# Fitting a nanobody to the helices of Avd

A glutamate sits among leucines and isoleucines on a helical face of Avd, a bacterial diversity-generating retroelement protein. That acidic side chain in oily surroundings is the landmark of our target site, and the binder facing it is a 117-residue nanobody.

The target sequence: MSNKEIKIIPVLYDLILWYSPKISQYPKKFKYTIGDRITNSMLEILETVIEAKYSSDQKSDFLRKANLHLEKLRFLVRLSKDLQCISIKSFEYAANKINEIGRMIGGWEKYSRQKENGQKI

The starting nanobody: DVQLVESGGGVVQPGGSLRLSCVASGYPVSKPLMGWYRQAPGKEREKVAHILSNGITSYADSAKGRFTISRDESKNTVYLQMNSLRPEDTAAYYCRAIDVEKEAFYWGQGTLVTVSS

Computed backbone of the complex, before any changes:
């Protein structure tokens, strides 16, 4: 089991807890639109990664789904910075954590896909 | 061991209200990510509402403005207040905890909500 699997869920949960108060400070016109979508995307990634952990033969499918939600999150966080809902410093921190999570999901997906393809053969 | 027990389901007319309760044992409700899910006959289970350990809540689009998730740490209970109920809200409702440290889900047994005239 790779060290990356061990780190994804704690890192993601810490990001969720770090980011959620910032959404509370968004201007009202963005809080219940962009803010809600950020929250939902982060929760979806967390749930999908846990599902992947417990999947015996579909880990790569769950991890590809998680990666799609991560790309949505990346866009919404950048949009939040461009709309001045978060500071440049907060954006840089969030972007770095999203990149860290993305590398872990991508590595785990690749490993899982190769293992699953070998089993099919 | 962790147990989640839902209650408060029943039959109600359209426009009515219900409050669901999820009593936890073996685990404080403030520690995990707590949420409500529902499954209507012939449909996939779907998210309804979540409450984070820091108290921040989120809702599915179908629940926004009508449903409120809350918790009472002294009773170790999470609630779902459901107002302005519609026939499409008819489902089995499930409480779920996400334990981040154990990286696991815990589910309740469900409570049935039927909205009909």
């Amino acid at each position: 089991m790779s060290n990356k699997e061990i780190k994804i869920i704690p890192v993601l949960y810490d990001l969720i807890l770090w980011y959620s108060p910032k959404i509370s400070q968004y201007p009202k016109k963005f809080k219940y639109t962009i803010g809600d979508r950020i929250t939902n995307s982060m929760l979806e990634i967390l749930e999908t990664v846990i599902e992947a952990k417990y999947s015996s033969d579909q880990k790569s499918d769950f991890l590809r789904k998680a990666n799609l939600h991560l790309e949505k999150l990346r866009f919404l966080v950048r949009l939040s910075k461009d709309l001045q809902c978060i500071s440049i410093k907060s954006f840089e921190y969030a972007a770095n954590k999203i990149n860290e999570i993305g590398r872990m999901i991508g590595g785990w997906e690749k490993y899982s896909r190769q293992k699953e393809n070998g089993q099919k053969i | 061991d962790v147990q989640l027990v839902e209650s408060g389901g029943g039959v109600v007319q359209p426009g009515g209200s219900l409050r669901l309760s999820c009593v936890a044992s073996g685990y404080p409700v403030s520690k995990p990510l707590m949420g409500w899910y529902r499954q209507a006959p012939g449909k996939e289970r779907e998210k309804v509402a979540h409450i984070l350990s820091n108290g921040i809540t989120s809702y599915a689009d179908s629940a926004k403005g009508r449903f409120t998730i809350s918790r009472d740490e002294s009773k170790n209970t999470v609630y779902l207040q459901m107002n302005s109920l519609r026939p499409e809200d008819t489902a089995a409702y499930y409480c779920r905890a996400i334990d981040v440290e154990k990286e696991a889900f815990y589910w309740g047994q469900g409570t049935l909500v039927t909205v009909s005239s």

Residues are numbered sequentially along each chain, with no antibody numbering scheme. The glutamate is Avd's E47, and at the start it meets the binder's Y37, K47, R96, I98 and F105. Each round makes one or more changes to the binder, always starting from the best design so far. All structures and binding outcomes here are computer predictions, not measurements.

1. Is F105L predicted to be a help, a hindrance or neither for binding? Neither, really. In CDR3, leucine rests against Avd's E47, I50 and E51, just as phenylalanine does. Elsewhere a salt bridge appears and some packing is lost. The aromatic ring seems dispensable when another hydrophobic side chain covers the patch, but with nothing gained, F105 stays.

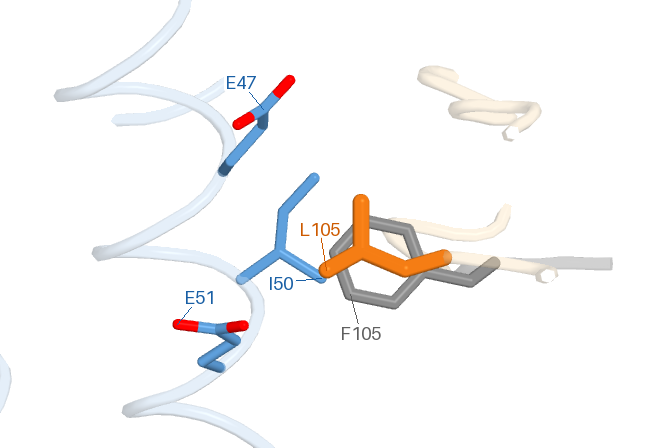
F105L beside Avd's E47, I50 and E51, with the old side chain in gray, the new one in orange and target residues in blue. Only one of the repeated predictions is pictured each time, with dashes for its possible hydrogen bonds; only those that persist from model to model count as bonds in the text.

2. Would you expect I56F to loosen the binder's hold? No, the predicted hold tightens. Both side chains at this CDR2 position lie against Avd's S20 and P21, and the binder's S53 now adds a backbone hydrogen bond to Avd's Y13. The broad, flat ring probably covers this stretch of helix better than isoleucine can. I56F is carried forward.

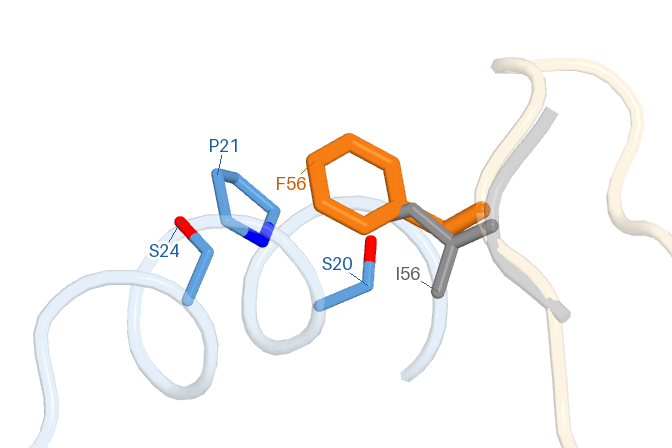
I56F with Avd's S20, P21 and S24.

3. True or false: I98G strengthens predicted binding? False; it gets far weaker. The CDR3 isoleucine only grazes Avd's L46, E47 and I50, and glycine keeps no steady contact. Packing also shifts around the binder's L33, F56 and F105. Those wider effects suggest that the isoleucine supports the shape of the binding surface, which flexible glycine cannot do. I98 stays.

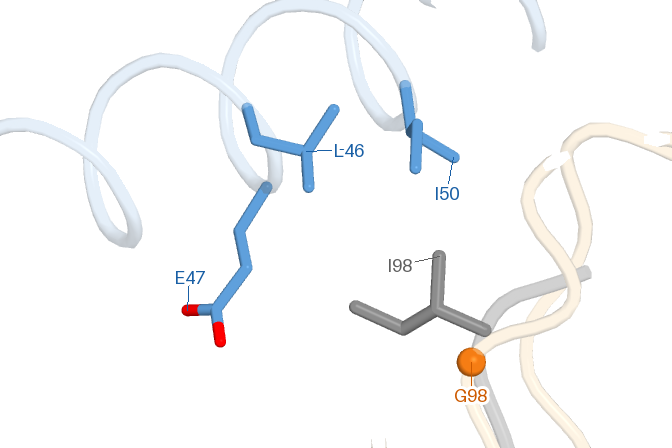
I98G with Avd's L46, E47 and I50.

4. What happens when the binder carries F56N? Binding is predicted to deteriorate. Asparagine hydrogen-bonds to the side chain and backbone of Avd's S20, but gives up the packing against P21 next door. The binder's S53 also loses its backbone bond to Avd's Y13. New hydrogen bonds must compete with water, and these apparently do not repay the loss of the ring. F56 remains.

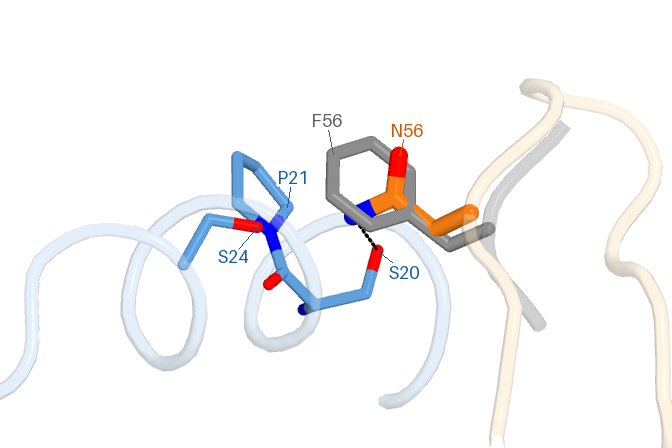
F56N with Avd's S20, P21 and S24.

5. Can I order I98R without worrying about losing binding? No, predicted binding drops sharply. The variant cannot be placed on Avd with confidence, so there are no new contacts to interpret. Arginine might look like a partner for Avd's E47, but a long, charged side chain may fit poorly where isoleucine sits near the target's hydrophobic L46 and I50. The change is dropped.

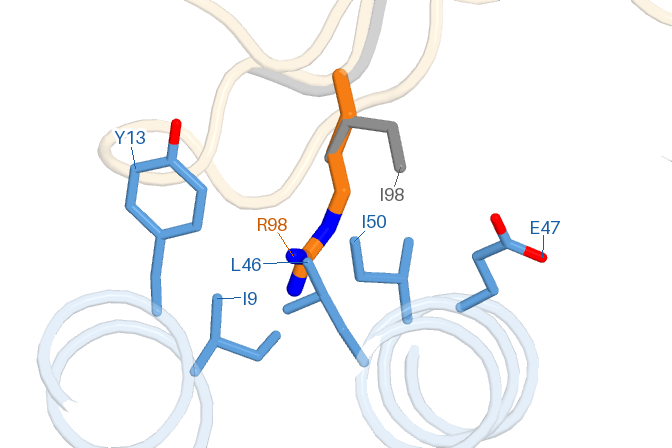
I98R laid onto the earlier design's pose, with Avd's I9, Y13, L46, E47 and I50.

6. Does the S53T variant outperform the best design so far? No, they are predicted to bind alike. Threonine preserves this CDR2 serine's hydrogen bonds to Avd's Y13 and, with an extra methyl group, also leans on that tyrosine. A little packing appears elsewhere too, without a clear benefit. The change is not kept in this round.

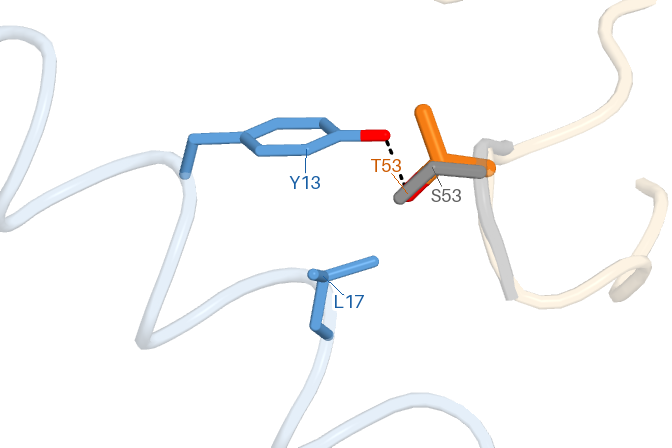
S53T with Avd's Y13 and L17.

7. What is the verdict on S53T/S58A: a help, a hindrance or neither? A help, by the prediction. T53 keeps the side-chain bond to Avd's Y13 but not the backbone one, while A58, also in CDR2, sits against Avd's T39 as serine did. Nearby, the binder's Y59 backbone bonds to Avd's N40, its D61 forms a salt bridge with Avd's R37, and its K64 meets Avd's Y32. Since S53T alone made little difference, the gain probably comes from alanine or from the pairing, perhaps by letting this stretch settle closer. Both changes are carried forward.

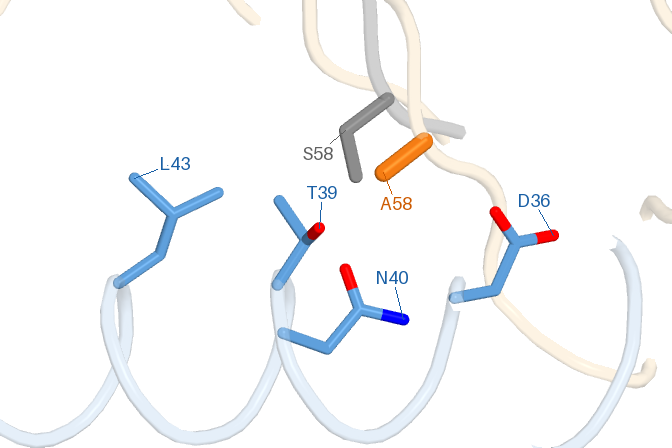
S58A with Avd's D36, T39, N40 and L43.

8. Would you expect K102E to loosen the hold? No, the modelled hold is about the same. This CDR3 position only brushes Avd's K53 and Y54 with either side chain. Reversing a charge near a target lysine sounds useful, but no salt bridge forms, perhaps because the side chain mostly faces water. K102 stays.

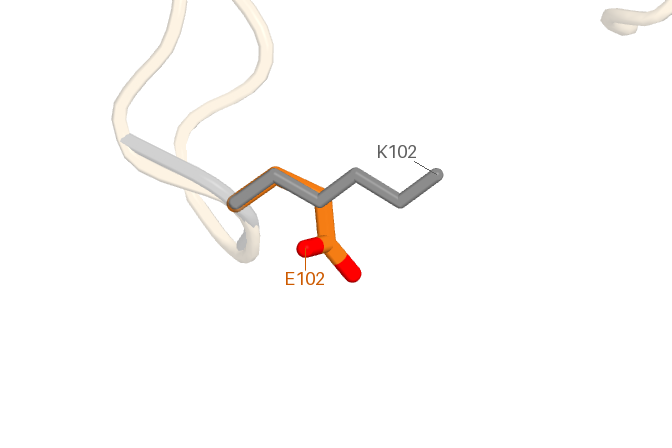
K102E, with no target residue close enough to be drawn.

9. True or false: T57S strengthens predicted binding? False; it is essentially unchanged. Threonine and serine at this CDR2 position both make only glancing contact with Avd's D36, so the lost methyl group seems to do little for the interface. T57 stays.

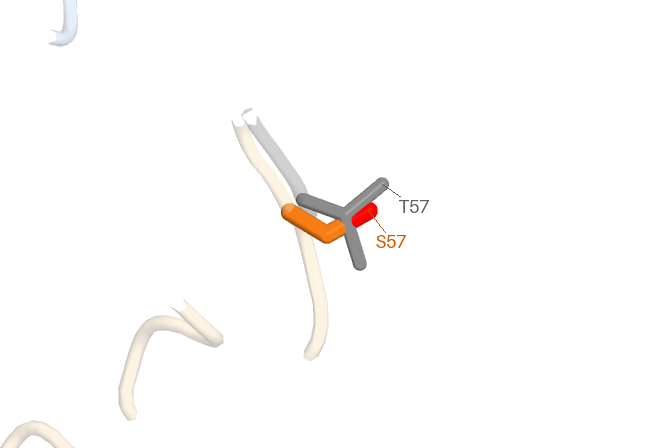
T57S, with no target residue near enough to show.

10. What happens when the binder carries F56Q/Y59Q? Predicted binding weakens. Q56 still touches Avd's S20 and trades packing against Avd's S24 for a hydrogen bond. Position 59, in CDR2, bonds to Avd's N40 through its backbone, and that bond survives. Losing the ring at 56 is a plausible cause, given F56N, but this pair does not separate the two effects. Neither change is kept.

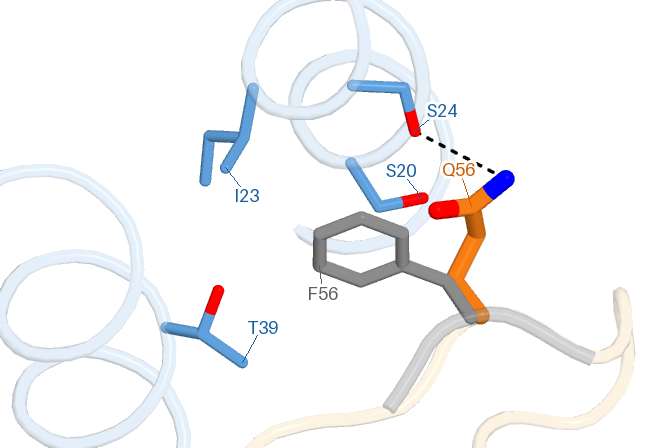
F56Q with Avd's S20, I23, S24 and T39.

11. Can I order F56Y without expecting to lose binding? Yes, binding is predicted to hold steady. Tyrosine covers Avd's S20 and S24, as phenylalanine now does, and also reaches P21 between them. This fits the idea that the ring is what counts, with the hydroxyl adding little. The best design so far keeps F56.

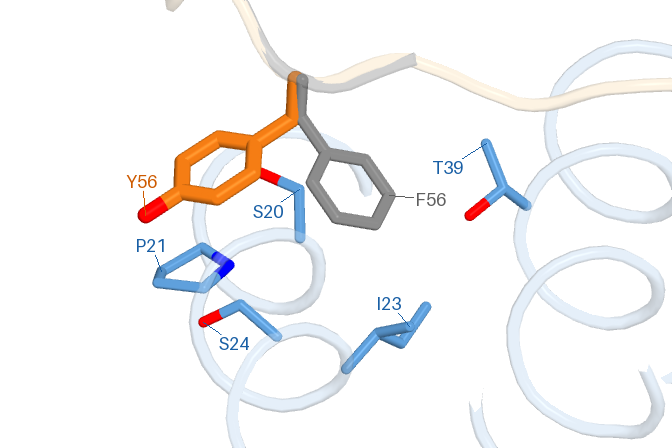
F56Y with Avd's S20, P21, I23, S24 and T39.

12. Does the R96K variant outperform the best design so far? Yes, its computed binding is better. At the base of CDR3, arginine both packs against Avd's E47 and forms a salt bridge with it, whereas lysine keeps only the bridge. The contacts do not explain the gain, though a slimmer positive group may fit more easily around this crowded glutamate. R96K is carried forward.

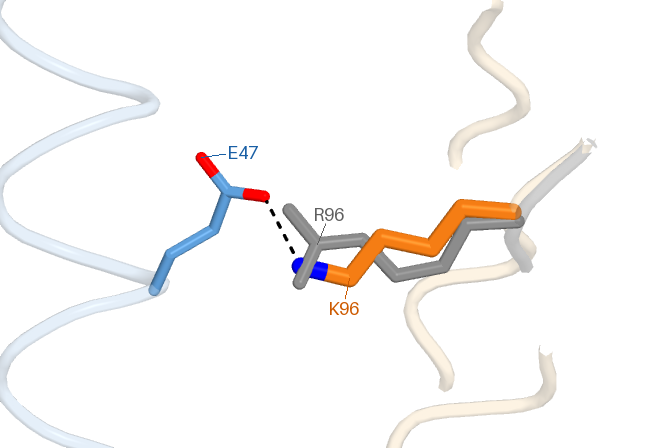
R96K with Avd's E47.

13. Is A58G a help, a hindrance or neither? A hindrance, in the prediction. Without its methyl group, position 58 loses its footing on Avd's T39. The binder's framework K47 also gives up its salt bridges to Avd's E44 and E47 and its contact with L43, bonding to the target's N40 instead. A small side chain here seems to help seat the neighbouring framework. A58 stays.

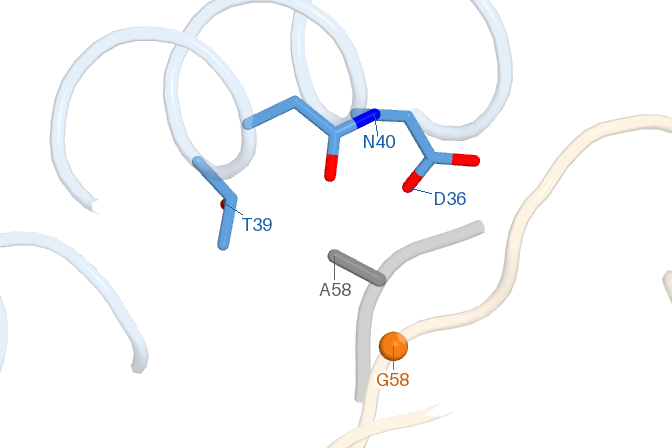
A58G with Avd's D36, T39 and N40.

14. Would you expect F105W to loosen the hold? No, the predicted hold hardly moves. Tryptophan lies across Avd's E47, I50 and E51, the same patch that phenylalanine covers. Together with the leucine result, this suggests a position that accepts hydrophobic side chains of quite different sizes. F105 remains.

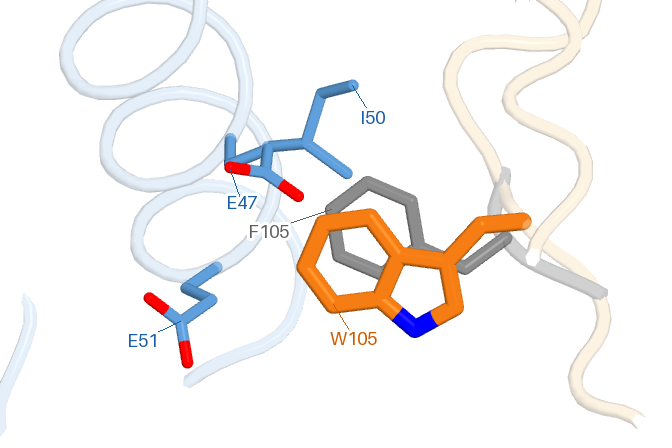
F105W with Avd's E47, I50 and E51.

15. True or false: T53V/A58K strengthens predicted binding? False; it becomes much weaker. Valine has threonine's shape without the hydroxyl, so it loses the hydrogen bond to Avd's Y13 and rests on Avd's L17. Lysine leaves Avd's T39 and only skims the nearby D36 and N40. The binder's N54 and Y59 also lose hydrogen bonds, to Avd's S20 and N40 respectively. The missing hydroxyl, the long lysine or both could be responsible, and both changes are dropped.

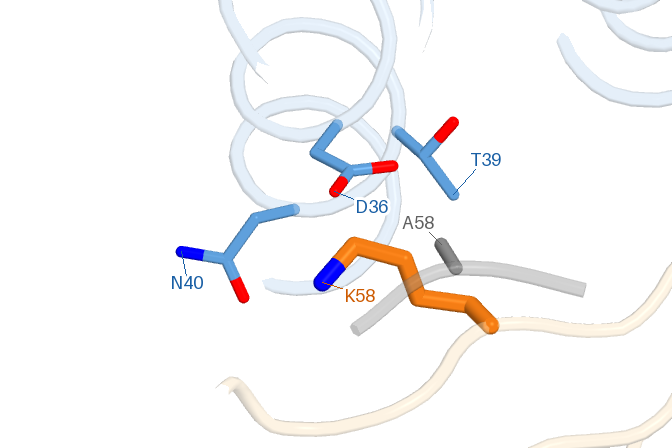
A58K with Avd's D36, T39 and N40.

16. What happens when the binder carries L33M/T57K? Binding is expected to stay level. In CDR1, methionine keeps leucine's contact with Avd's Y13 and extends to Avd's L43. Lysine at 57 remains at the fringe of Avd's D36, forming no salt bridge despite the opposite charges. Both changes seem tolerated, unless their effects cancel, and neither is kept.

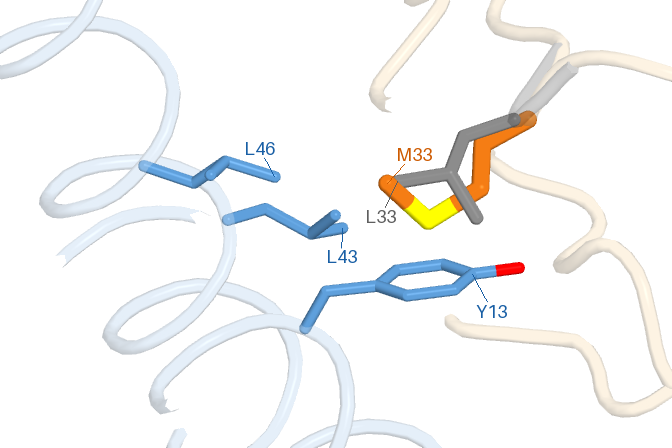
L33M with Avd's Y13, L43 and L46.

17. Can I order Y59D/A104P without worrying about losing binding? No, a large drop is predicted. Position 59 keeps its backbone bond to Avd's N40 but loses one to Avd's D36, which the best design so far makes. In CDR3, position 104 shifts its faint contact from Avd's I50 to Avd's Y54. Aspartate may be repelled by the target's D36, and proline may distort the loop, but the blame cannot be divided. Both changes are dropped.

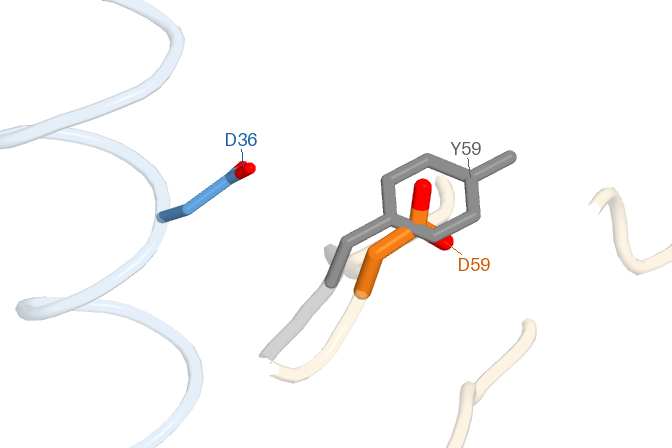
Y59D with Avd's D36.

18. Does the H50Y variant outperform the best design so far? No, it is predicted to bind less well. Tyrosine keeps this CDR2 histidine's packing against Avd's L43 and adds a hydrogen bond to Avd's E47, while the binder's K47 loses its own contact with that leucine. The larger ring may crowd a region where the glutamate already has partners. H50 stays.

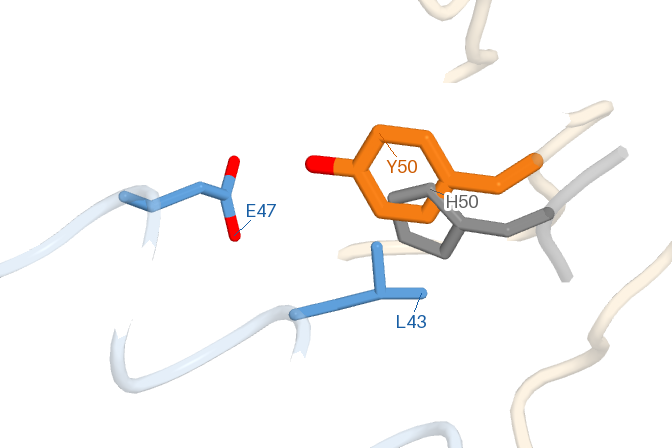
H50Y with Avd's L43 and E47.

The best design overall carries S53T/I56F/S58A/R96K. It is predicted to bind far better than the starting nanobody, and its interface is modelled with confidence.

The final sequence: DVQLVESGGGVVQPGGSLRLSCVASGYPVSKPLMGWYRQAPGKEREKVAHILTNGFTAYADSAKGRFTISRDESKNTVYLQMNSLRPEDTAAYYCKAIDVEKEAFYWGQGTLVTVSS

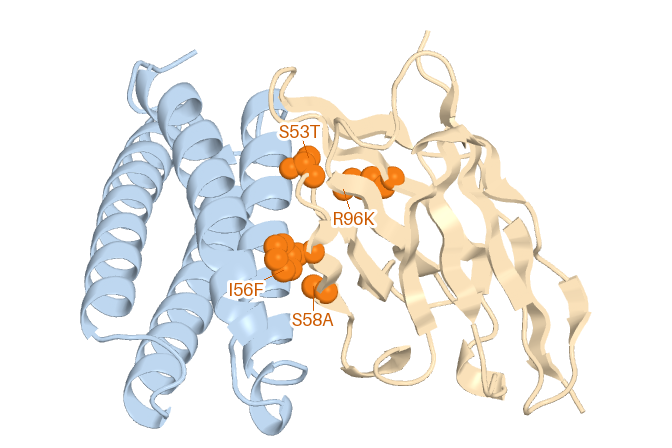
The final complex, with Avd in pale blue, the binder in pale orange and the side chains that differ from the start as orange spheres.

So what does Avd want from a binder? The predictions favor a mix of positive charge and hydrophobic cover around its E47. The binder's K47 and K96 supply salt bridges, with lysine preferred to arginine at 96, and its Y37 adds a hydrogen bond. Isoleucine does far better than glycine or arginine at binder position 98, while 105 accepts leucine, phenylalanine or tryptophan. The binder's E103 pairs with Avd's K53, though no round tests that contact.

Along CDR2, the predictions favor an aromatic ring at 56 over Avd's S20, P21 and S24, a small alanine at 58 against Avd's T39, and histidine over tyrosine at 50. A hydroxyl at binder position 53, facing Avd's Y13, is probably worth keeping. The binder's 57 and 102 sit at the margins and appear tolerant, even of altered charge.

The changes the predictions disfavor are glycine at 58 or 98, arginine at 98, tyrosine at 50 and a polar amide in place of the ring at 56, along with the pairs T53V/A58K and Y59D/A104P. On this surface, they tend to favor a side chain that fits its space over one that merely adds a hydrogen bond.